Mutating a minibinder against a PilZ domain-containing protein

The target is a PilZ domain-containing protein from Bacillaceae.

Target sequence: MRFKRQEAFRYQFGQPLPCTFRIVRIDNKEIESDKGAAEIHDISPRGMRIKTSLDIPPRPRDIQIEVTFMLNDVEFSFIGTLVWQRKTTGDYYYGLQLLLSFQQEEILIREIKRYAVLHNSRQRP

Starting binder sequence: MSEEEEYGEEEYLSEEEYLERVERYARQFGKEYEEVESQPGLSEAERRFLILKVYLKNLAKAQARQ

Predicted starting complex, target first:
Amino acid sequence: MRFKRQEAFRYQFGQPLPCTFRIVRIDNKEIESDKGAAEIHDISPRGMRIKTSLDIPPRPRDIQIEVTFMLNDVEFSFIGTLVWQRKTTGDYYYGLQLLLSFQQEEILIREIKRYAVLHNSRQRP
Amino acid sequence: MSEEEEYGEEEYLSEEEYLERVERYARQFGKEYEEVESQPGLSEAERRFLILKVYLKNLAKAQARQ
Repeated sequence: MRFKRQEAFRYQFGQPLPCTFRIVRIDNKEIESDKGAAEIHDISPRGMRIKTSLDIPPRPRDIQIEVTFMLNDVEFSFIGTLVWQRKTTGDYYYGLQLLLSFQQEEILIREIKRYAVLHNSRQRP
Repeated sequence: MSEEEEYGEEEYLSEEEYLERVERYARQFGKEYEEVESQPGLSEAERRFLILKVYLKNLAKAQARQ
């Protein structure tokens, strides 16, 4: 009943989605950080891939961030853990592992499906 | 996408390289950085954490400078 969820719900944005983030925890210590700007390249209930010019090495520290974005005029704010970093020319990609409640996952899936219909009229859900 | 997550695990910084990058970024905020450097009695771990906080508290400025 649940094994379709993972493969059916990884969404790659045709145009990367803007977001902001802040660091909220390092090695079990709460942190007050400024906001950084990034863009989301893909998303699922388990994770997302973002791109930013900011260099935030995820190792050897354990770093949690809060990512905020708008999708269909709905604001989402998720806590995730930086898992990996890949340097590109002038920018960095980050993989985040998300910590979603069941309710957050349901809302996210619903809004991604709505977004996909609006931006990919040929694609069936 | 799943495959790309595994590509990201390949390059780890050594502790020294990590500290060097963070410290370089934090030096751009000179007064805050010097405040940490001038504090006596900090352990190495405490000093490094405070320097990281200097950088993180100024992320918007750091992003604008590149």

All complexes here are modeled, and all binding outcomes are predicted from them rather than measured.

The first mutant changes binder tyrosine 25 to lysine and phenylalanine 49 to tryptophan. Tyr25, on helix 1, hydrogen-bonds to target Asp55, while Phe49, on helix 2, rests against target Ile26, Lys29 and Ile31. Predicted binding is essentially unchanged from the starting design, which remains the reference until a mutant improves on it. Lys25 only grazes Asp55, and the larger ring of Trp49 keeps Ile26 and Lys29 but not Ile31.

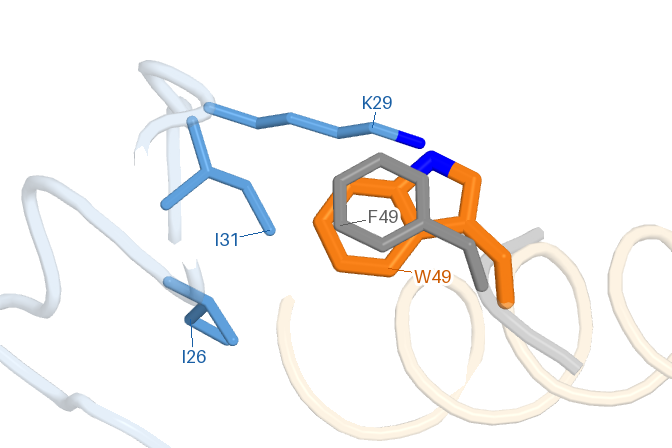
Phenylalanine 49 to tryptophan, with the old side chain gray, the new one orange, and target Ile26, Lys29 and Ile31 blue. In every panel, a dashed line is a polar contact in that particular model; the discussion ignores those that don't recur across predictions.

Next come serine 2 to tyrosine, glutamate 4 to leucine and arginine 21 to tyrosine. Ser2 has no stable partner, whereas Glu4 and Arg21 form salt bridges with target Arg49 and Asp55, respectively. The combination is predicted to be damaging. The binder cannot be placed reliably; the loss of either charge pair could be responsible.

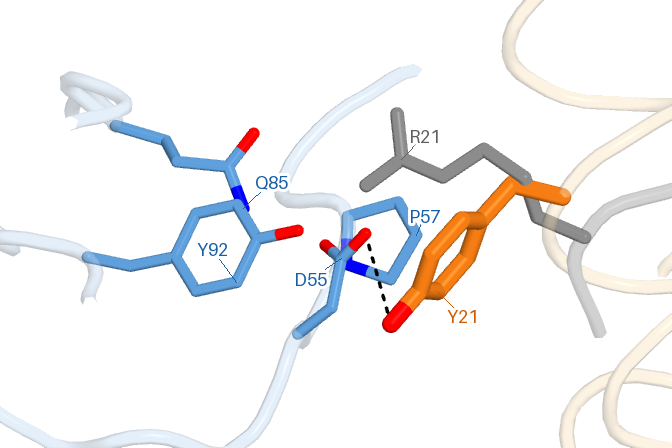
Arginine 21 to tyrosine, with target Asp55, Pro57, Gln85 and Tyr92.

Tyrosine 25 to lysine is now paired with leucine 59 to isoleucine. Tyr25 contacts target Asp55, and Leu59, on helix 2, meets target Asp34 and Leu54. The pair is predicted to be tolerated. Lys25 stays against Asp55, and Ile59 reaches target Phe21, Ile23 and Leu54, apparently an even exchange of packing.

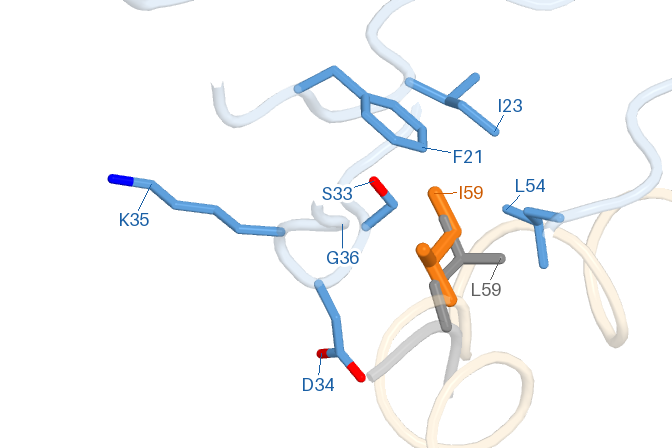
Leucine 59 to isoleucine, with target Phe21, Ile23, Asp34 and Leu54.

Mutating binder tyrosine 55 to arginine replaces a helix 2 residue that hydrogen-bonds to the backbone of target Asp55. Predicted binding is reduced. No dependable complex emerges, but a flexible arginine may be a poor substitute for a hydroxyl held in place by a rigid ring.

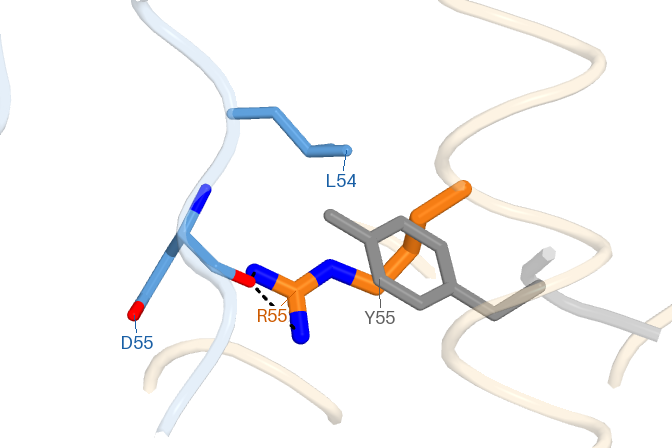
Tyrosine 55 to arginine, with target Leu54 and Asp55.

Another mutant combines glutamate 10 to aspartate, phenylalanine 49 to tryptophan and alanine 60 to valine. Glu10 makes no lasting contact, Phe49 covers target Ile26, Lys29 and Ile31, and the Ala60 backbone hydrogen-bonds to target Asp34. The result is a predicted gain, and all three mutations enter the reference. The binder shifts, and its Tyr25 leaves target Asp55. Trp49 adds a hydrogen bond to the Ile26 backbone, which a phenylalanine ring cannot donate. Val60 fits against target Ile23, Asp34, Lys35 and Leu54, while Asp10 just brushes target Gln85. Fuller packing along helix 2 probably helps, though no single mutation can be credited.

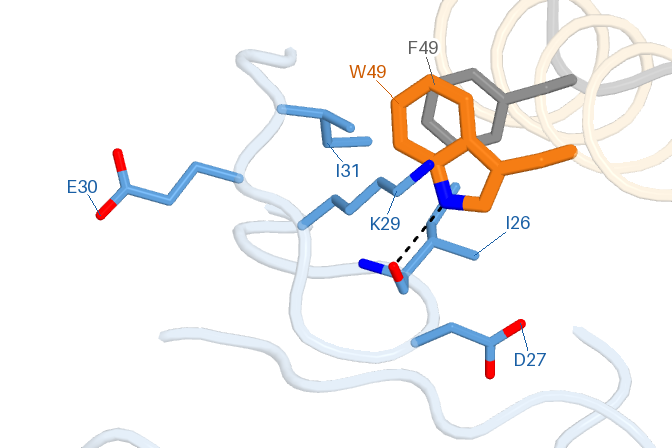
Phenylalanine 49 to tryptophan, with target Ile26, Asp27, Lys29, Glu30 and Ile31.

Glutamate 15 to methionine alters a helix 1 residue that lies against target Pro60 and pairs with target Arg61. A large predicted loss follows. The binder's position becomes uncertain, so one can only infer that a negative charge suits this arginine-bearing loop better than a nonpolar chain.

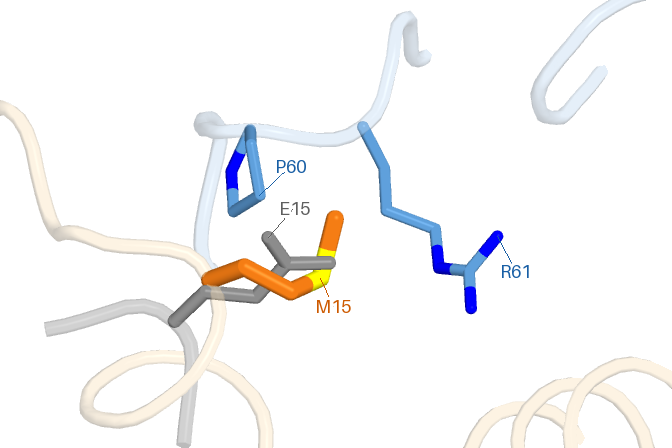
Glutamate 15 to methionine, with target Pro60 and Arg61.

Tyrosine 7 to phenylalanine comes together with glutamine 63 to lysine. Tyr7, in the binder's opening loop, touches target Trp84. Gln63, late in helix 2, lies against target Ala37 and Leu54 and hydrogen-bonds to target Thr52 and the Ala37 backbone. Predicted binding is greatly reduced, with no trustworthy pose. Lysine cannot both donate and accept hydrogen bonds as the amide does, a plausible cause, although the missing Tyr7 hydroxyl may contribute.

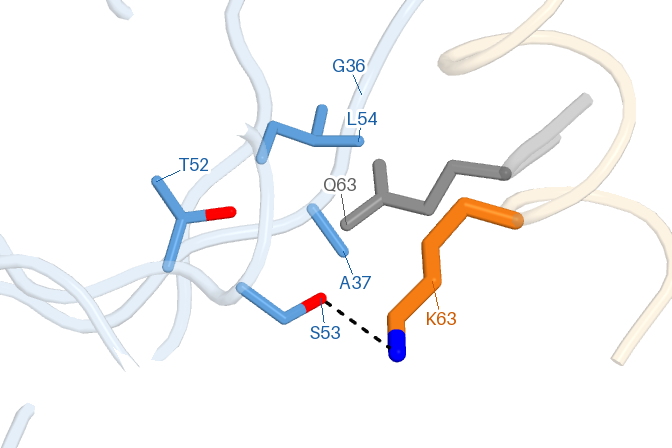
Glutamine 63 to lysine, with target Ala37, Thr52 and Leu54.

Arginine 21 to tryptophan, made alone, replaces the helix 1 salt-bridge partner of target Asp55. It is predicted to be severely damaging. The complex is too uncertain to inspect, but both aromatic replacements here have accompanied losses, suggesting that Asp55 needs a positive neighbor.

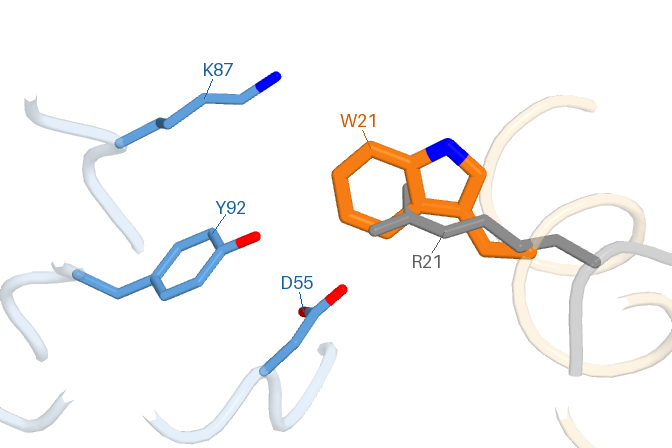
Arginine 21 to tryptophan, with target Asp55, Lys87 and Tyr92.

One helical turn earlier comes tyrosine 18 to leucine. The ring spans target Pro57, Arg59 and Pro60 and hydrogen-bonds to the Pro57 backbone. This mutation is predicted to be advantageous and joins the reference. Leu18 gives up the hydrogen bond but keeps both prolines, and binder Asp10 gains a salt bridge to Arg59. A compact nonpolar side chain may sit more comfortably against this loop.

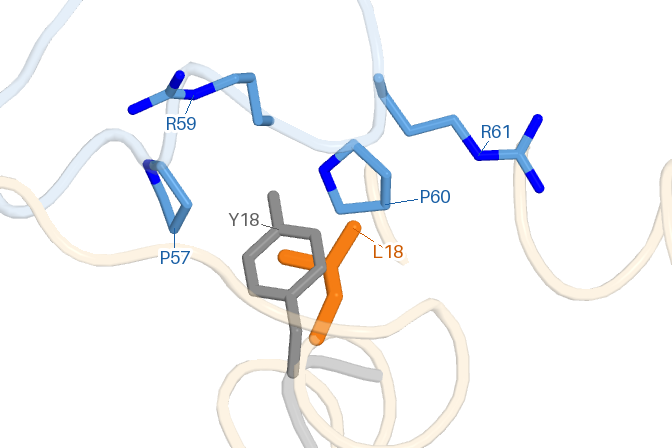
Tyrosine 18 to leucine, with target Pro57, Arg59, Pro60 and Arg61.

Leucine 19 to tyrosine changes the adjacent binder residue, which has no consistent contact with the target. Predicted binding is about the same, so the reference stands. Tyr19 and the binder's Ala45 backbone hydrogen-bond to target Arg61, but binder Asp10 and Glu15 lose their salt bridges to target Arg59 and Arg61. These effects may cancel.

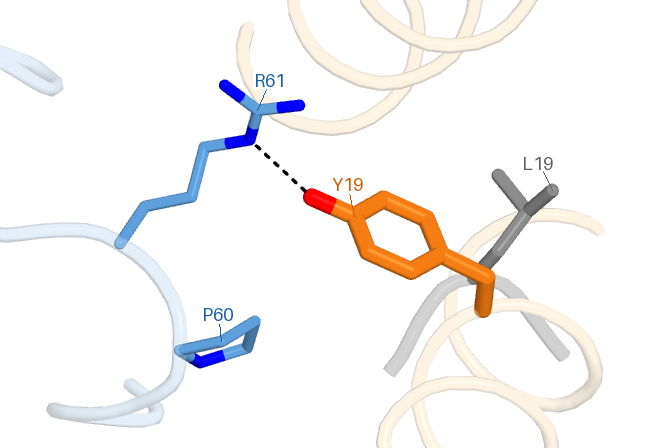
Leucine 19 to tyrosine, with target Pro60 and Arg61.

On helix 2, alanine 45 to glutamate accompanies glutamine 63 to leucine. Ala45 skims target Arg61, and Gln63 bonds to target Ala37 and Thr52. The predicted loss is large, and the binder has no well-defined placement. Leucine cannot make the amide's hydrogen bonds, so suspicion again falls on position 63, though Glu45 cannot be excluded.

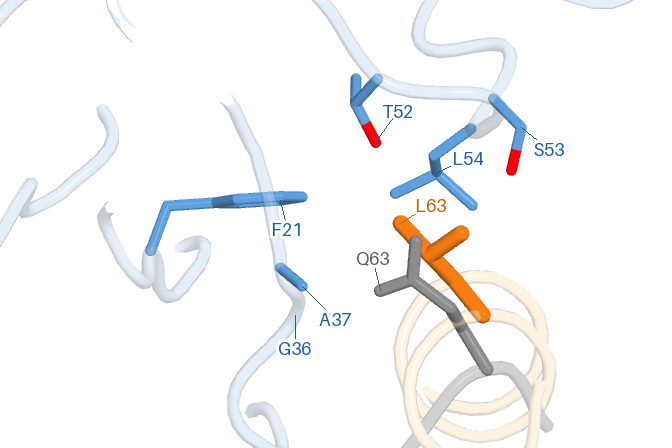
Glutamine 63 to leucine, with target Phe21, Ala37, Thr52 and Leu54.

Leucine 19 to tyrosine is then combined with tyrosine 25 to lysine. Neither residue steadily engages the target in the reference. Predicted binding is improved, and both mutations are carried forward. Tyr19 lies on target Pro60 and hydrogen-bonds to target Arg61, while Lys25 forms a salt bridge with target Asp55. The binder's Asp10 and Glu15 bridges again disappear. Since Tyr19 alone was neutral, Lys25 probably tips the balance, through a charge pair it did not form in earlier mutants.

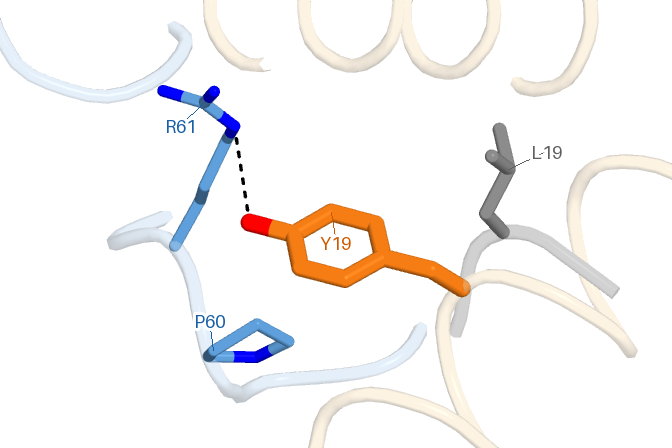
Leucine 19 to tyrosine, beside target Pro60 and Arg61.

Leucine 18 to glutamine puts a polar group where the binder now touches target Arg59 and Pro60. It is predicted to be tolerated, and Leu18 stays. Gln18 retains only Pro60, which suggests that modest size matters more here than hydrophobicity.

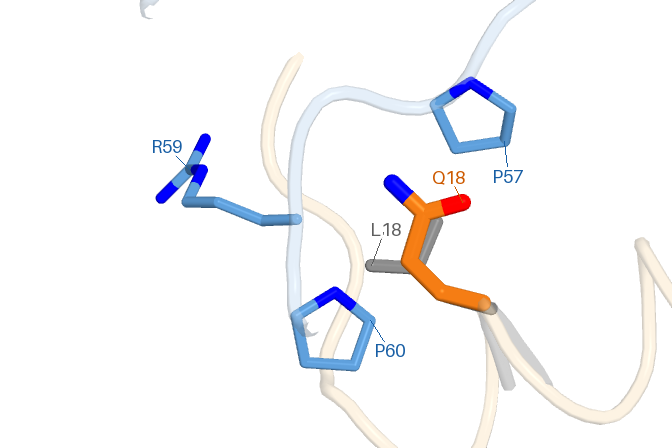
Leucine 18 to glutamine, with target Pro57, Arg59 and Pro60.

The next mutant takes leucine 18 to tyrosine, tryptophan 49 to phenylalanine and alanine 64 to lysine. On the target, Leu18 meets Arg59 and Pro60, Trp49 spans Ile26, Lys29, Ile31 and Arg61, and Ala64 lightly touches Asp34 and Lys35. Predicted binding is sharply reduced. In a shifted pose, Tyr18 regains its bond to the target Pro57 backbone, Phe49 loses Ile31, Arg61 and the Ile26 hydrogen bond, and Lys64 finds no steady partner. Either reversion could plausibly contribute.

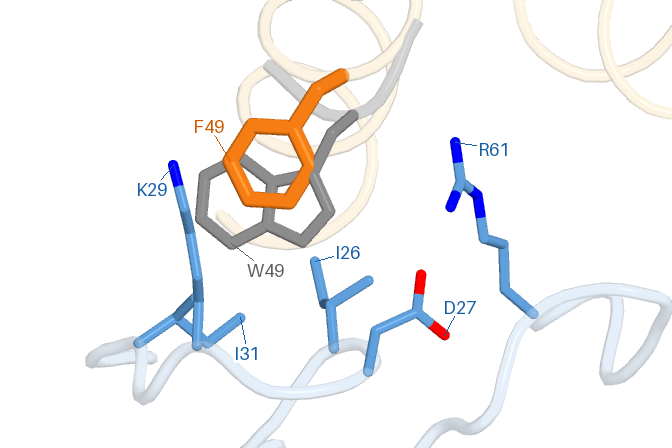
Tryptophan 49 to phenylalanine, with target Ile26, Lys29, Ile31 and Arg61.

Lysine 57 to valine and valine 60 to alanine both fall on helix 2. Lys57 leans on target Glu32, and Val60 on target Ile23, Asp34, Lys35 and Leu54. Together they give a predicted loss. Val57 hardly reaches the target, Ala60 keeps only Asp34, and binder Leu56 parts from target Ile56. The shorter side chains probably leave this surface underfilled.

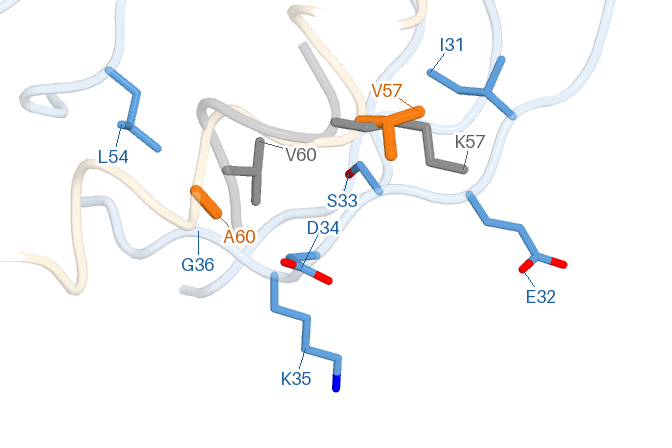
Valine 60 to alanine and lysine 57 to valine, with target Glu32, Asp34, Lys35 and Leu54.

Tyrosine 12 to glutamine is tried with leucine 56 to phenylalanine. Tyr12 sits at the edge of target Arg59, while Leu56 nestles among target Ile23, Ile26 and Ile56. The mutant is predicted to be strongly damaging. Gln12 hydrogen-bonds to Arg59 and Phe56 adds target Pro57 and Ile63, but the binder moves, and its Leu18 and Tyr19 lose contacts with the target's Arg59 to Arg61 loop. The bulkier ring may push helix 1 out of position.

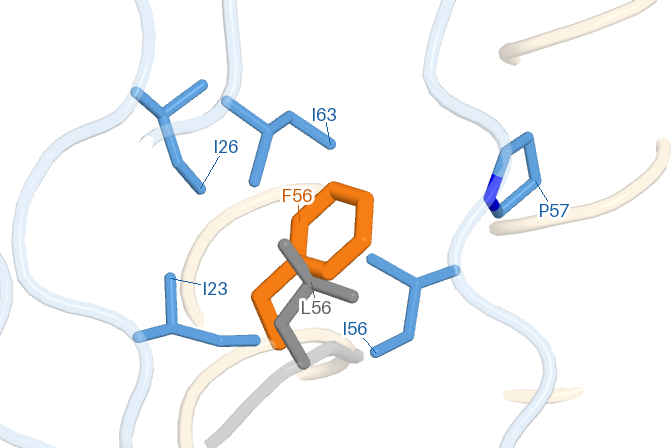
Leucine 56 to phenylalanine, with target Ile23, Ile26, Ile56, Pro57 and Ile63.

Glutamate 5 to glutamine, arginine 21 to lysine and arginine 48 to valine follow. Glu5 has no regular partner, Arg21 pairs with target Asp55, and Arg48 grazes target Arg61. Predicted binding is roughly unchanged, and the reference is kept. Gln5 remains free, Val48 rests on Arg61, and Lys21 preserves the salt bridge while touching target Pro57. Positive charge therefore seems to be what position 21 needs.

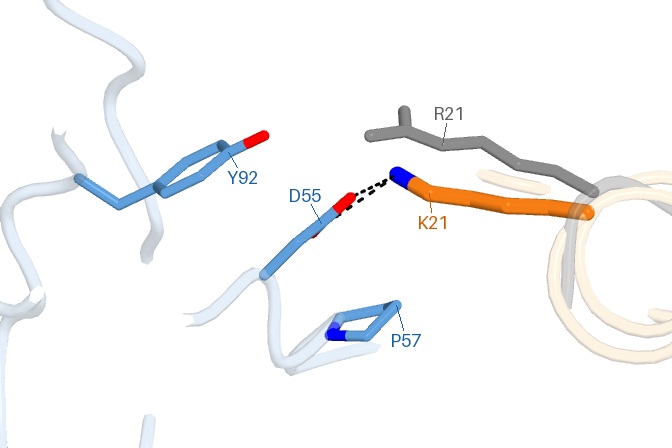
Arginine 21 to lysine, with target Asp55, Pro57 and Tyr92.

Tryptophan 49 to phenylalanine is paired with leucine 56 to phenylalanine. Both original residues cover the target's isoleucine patch around Ile26, whose backbone Trp49 also hydrogen-bonds. There is a large predicted loss. Phe49 lacks that bond, Phe56 again extends to target Pro57 and Ile63, and the pose shifts, separating binder Leu18 and Tyr19 from target Arg59 and Pro60. The recurring displacement suggests crowding at position 56, although Phe56 is never tested alone.

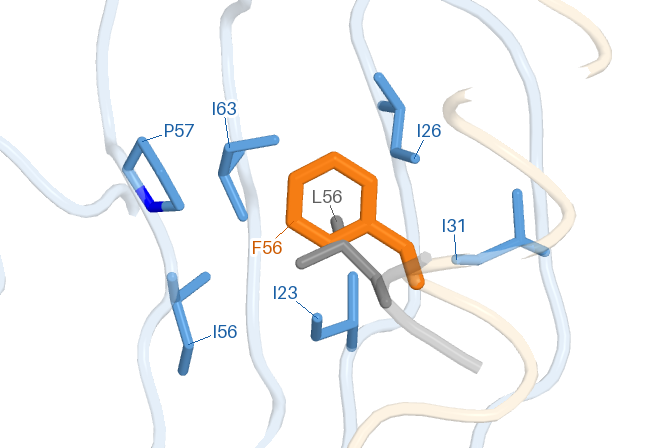
Leucine 56 to phenylalanine, with target Ile23, Ile26, Ile31, Ile56, Pro57 and Ile63.

The best design carries glutamate 10 to aspartate, tyrosine 18 to leucine, leucine 19 to tyrosine, tyrosine 25 to lysine, phenylalanine 49 to tryptophan and alanine 60 to valine. Its interface is modeled with confidence, and predicted binding is greatly improved over the start.

Final binder sequence: MSEEEEYGEDEYLSEEELYERVERKARQFGKEYEEVESQPGLSEAERRWLILKVYLKNLVKAQARQ

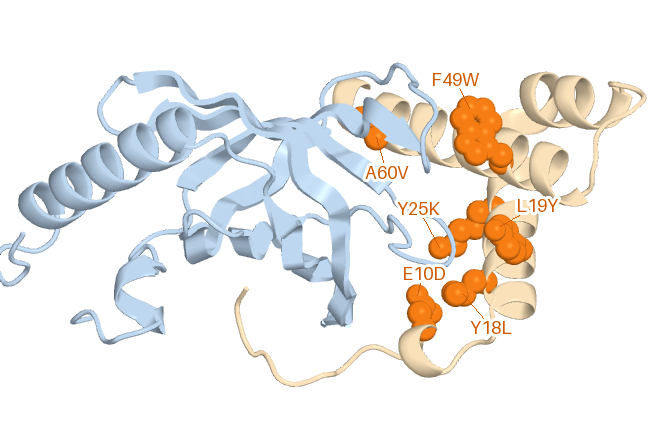
The final complex, with the target pale blue, the binder pale orange and the mutated side chains as orange spheres.

Against this target, the predictions favor a helix 2 that closely fits the nonpolar surface formed by target Ile23, Ile26, Ile31 and Leu54, with tryptophan at binder position 49, leucine at 56, leucine or isoleucine at 59 and valine at 60. They also favor keeping binder Tyr55 and Gln63 for their hydrogen bonds to the target backbone. On helix 1 they favor positive residues at 21 and 25 facing target Asp55, with glutamate at 15, a medium-sized residue at 18 and tyrosine at 19 along the target's Pro57 to Arg61 loop.

Single mutations argue against methionine at binder position 15, tyrosine at 18, tryptophan at 21 and arginine at 55. Combined mutants argue, less directly, against phenylalanine at 49 or 56, shorter side chains at 57 and 60, and losing the amide at 63. Extra local contacts appear to be favored only when both helices stay seated on the target.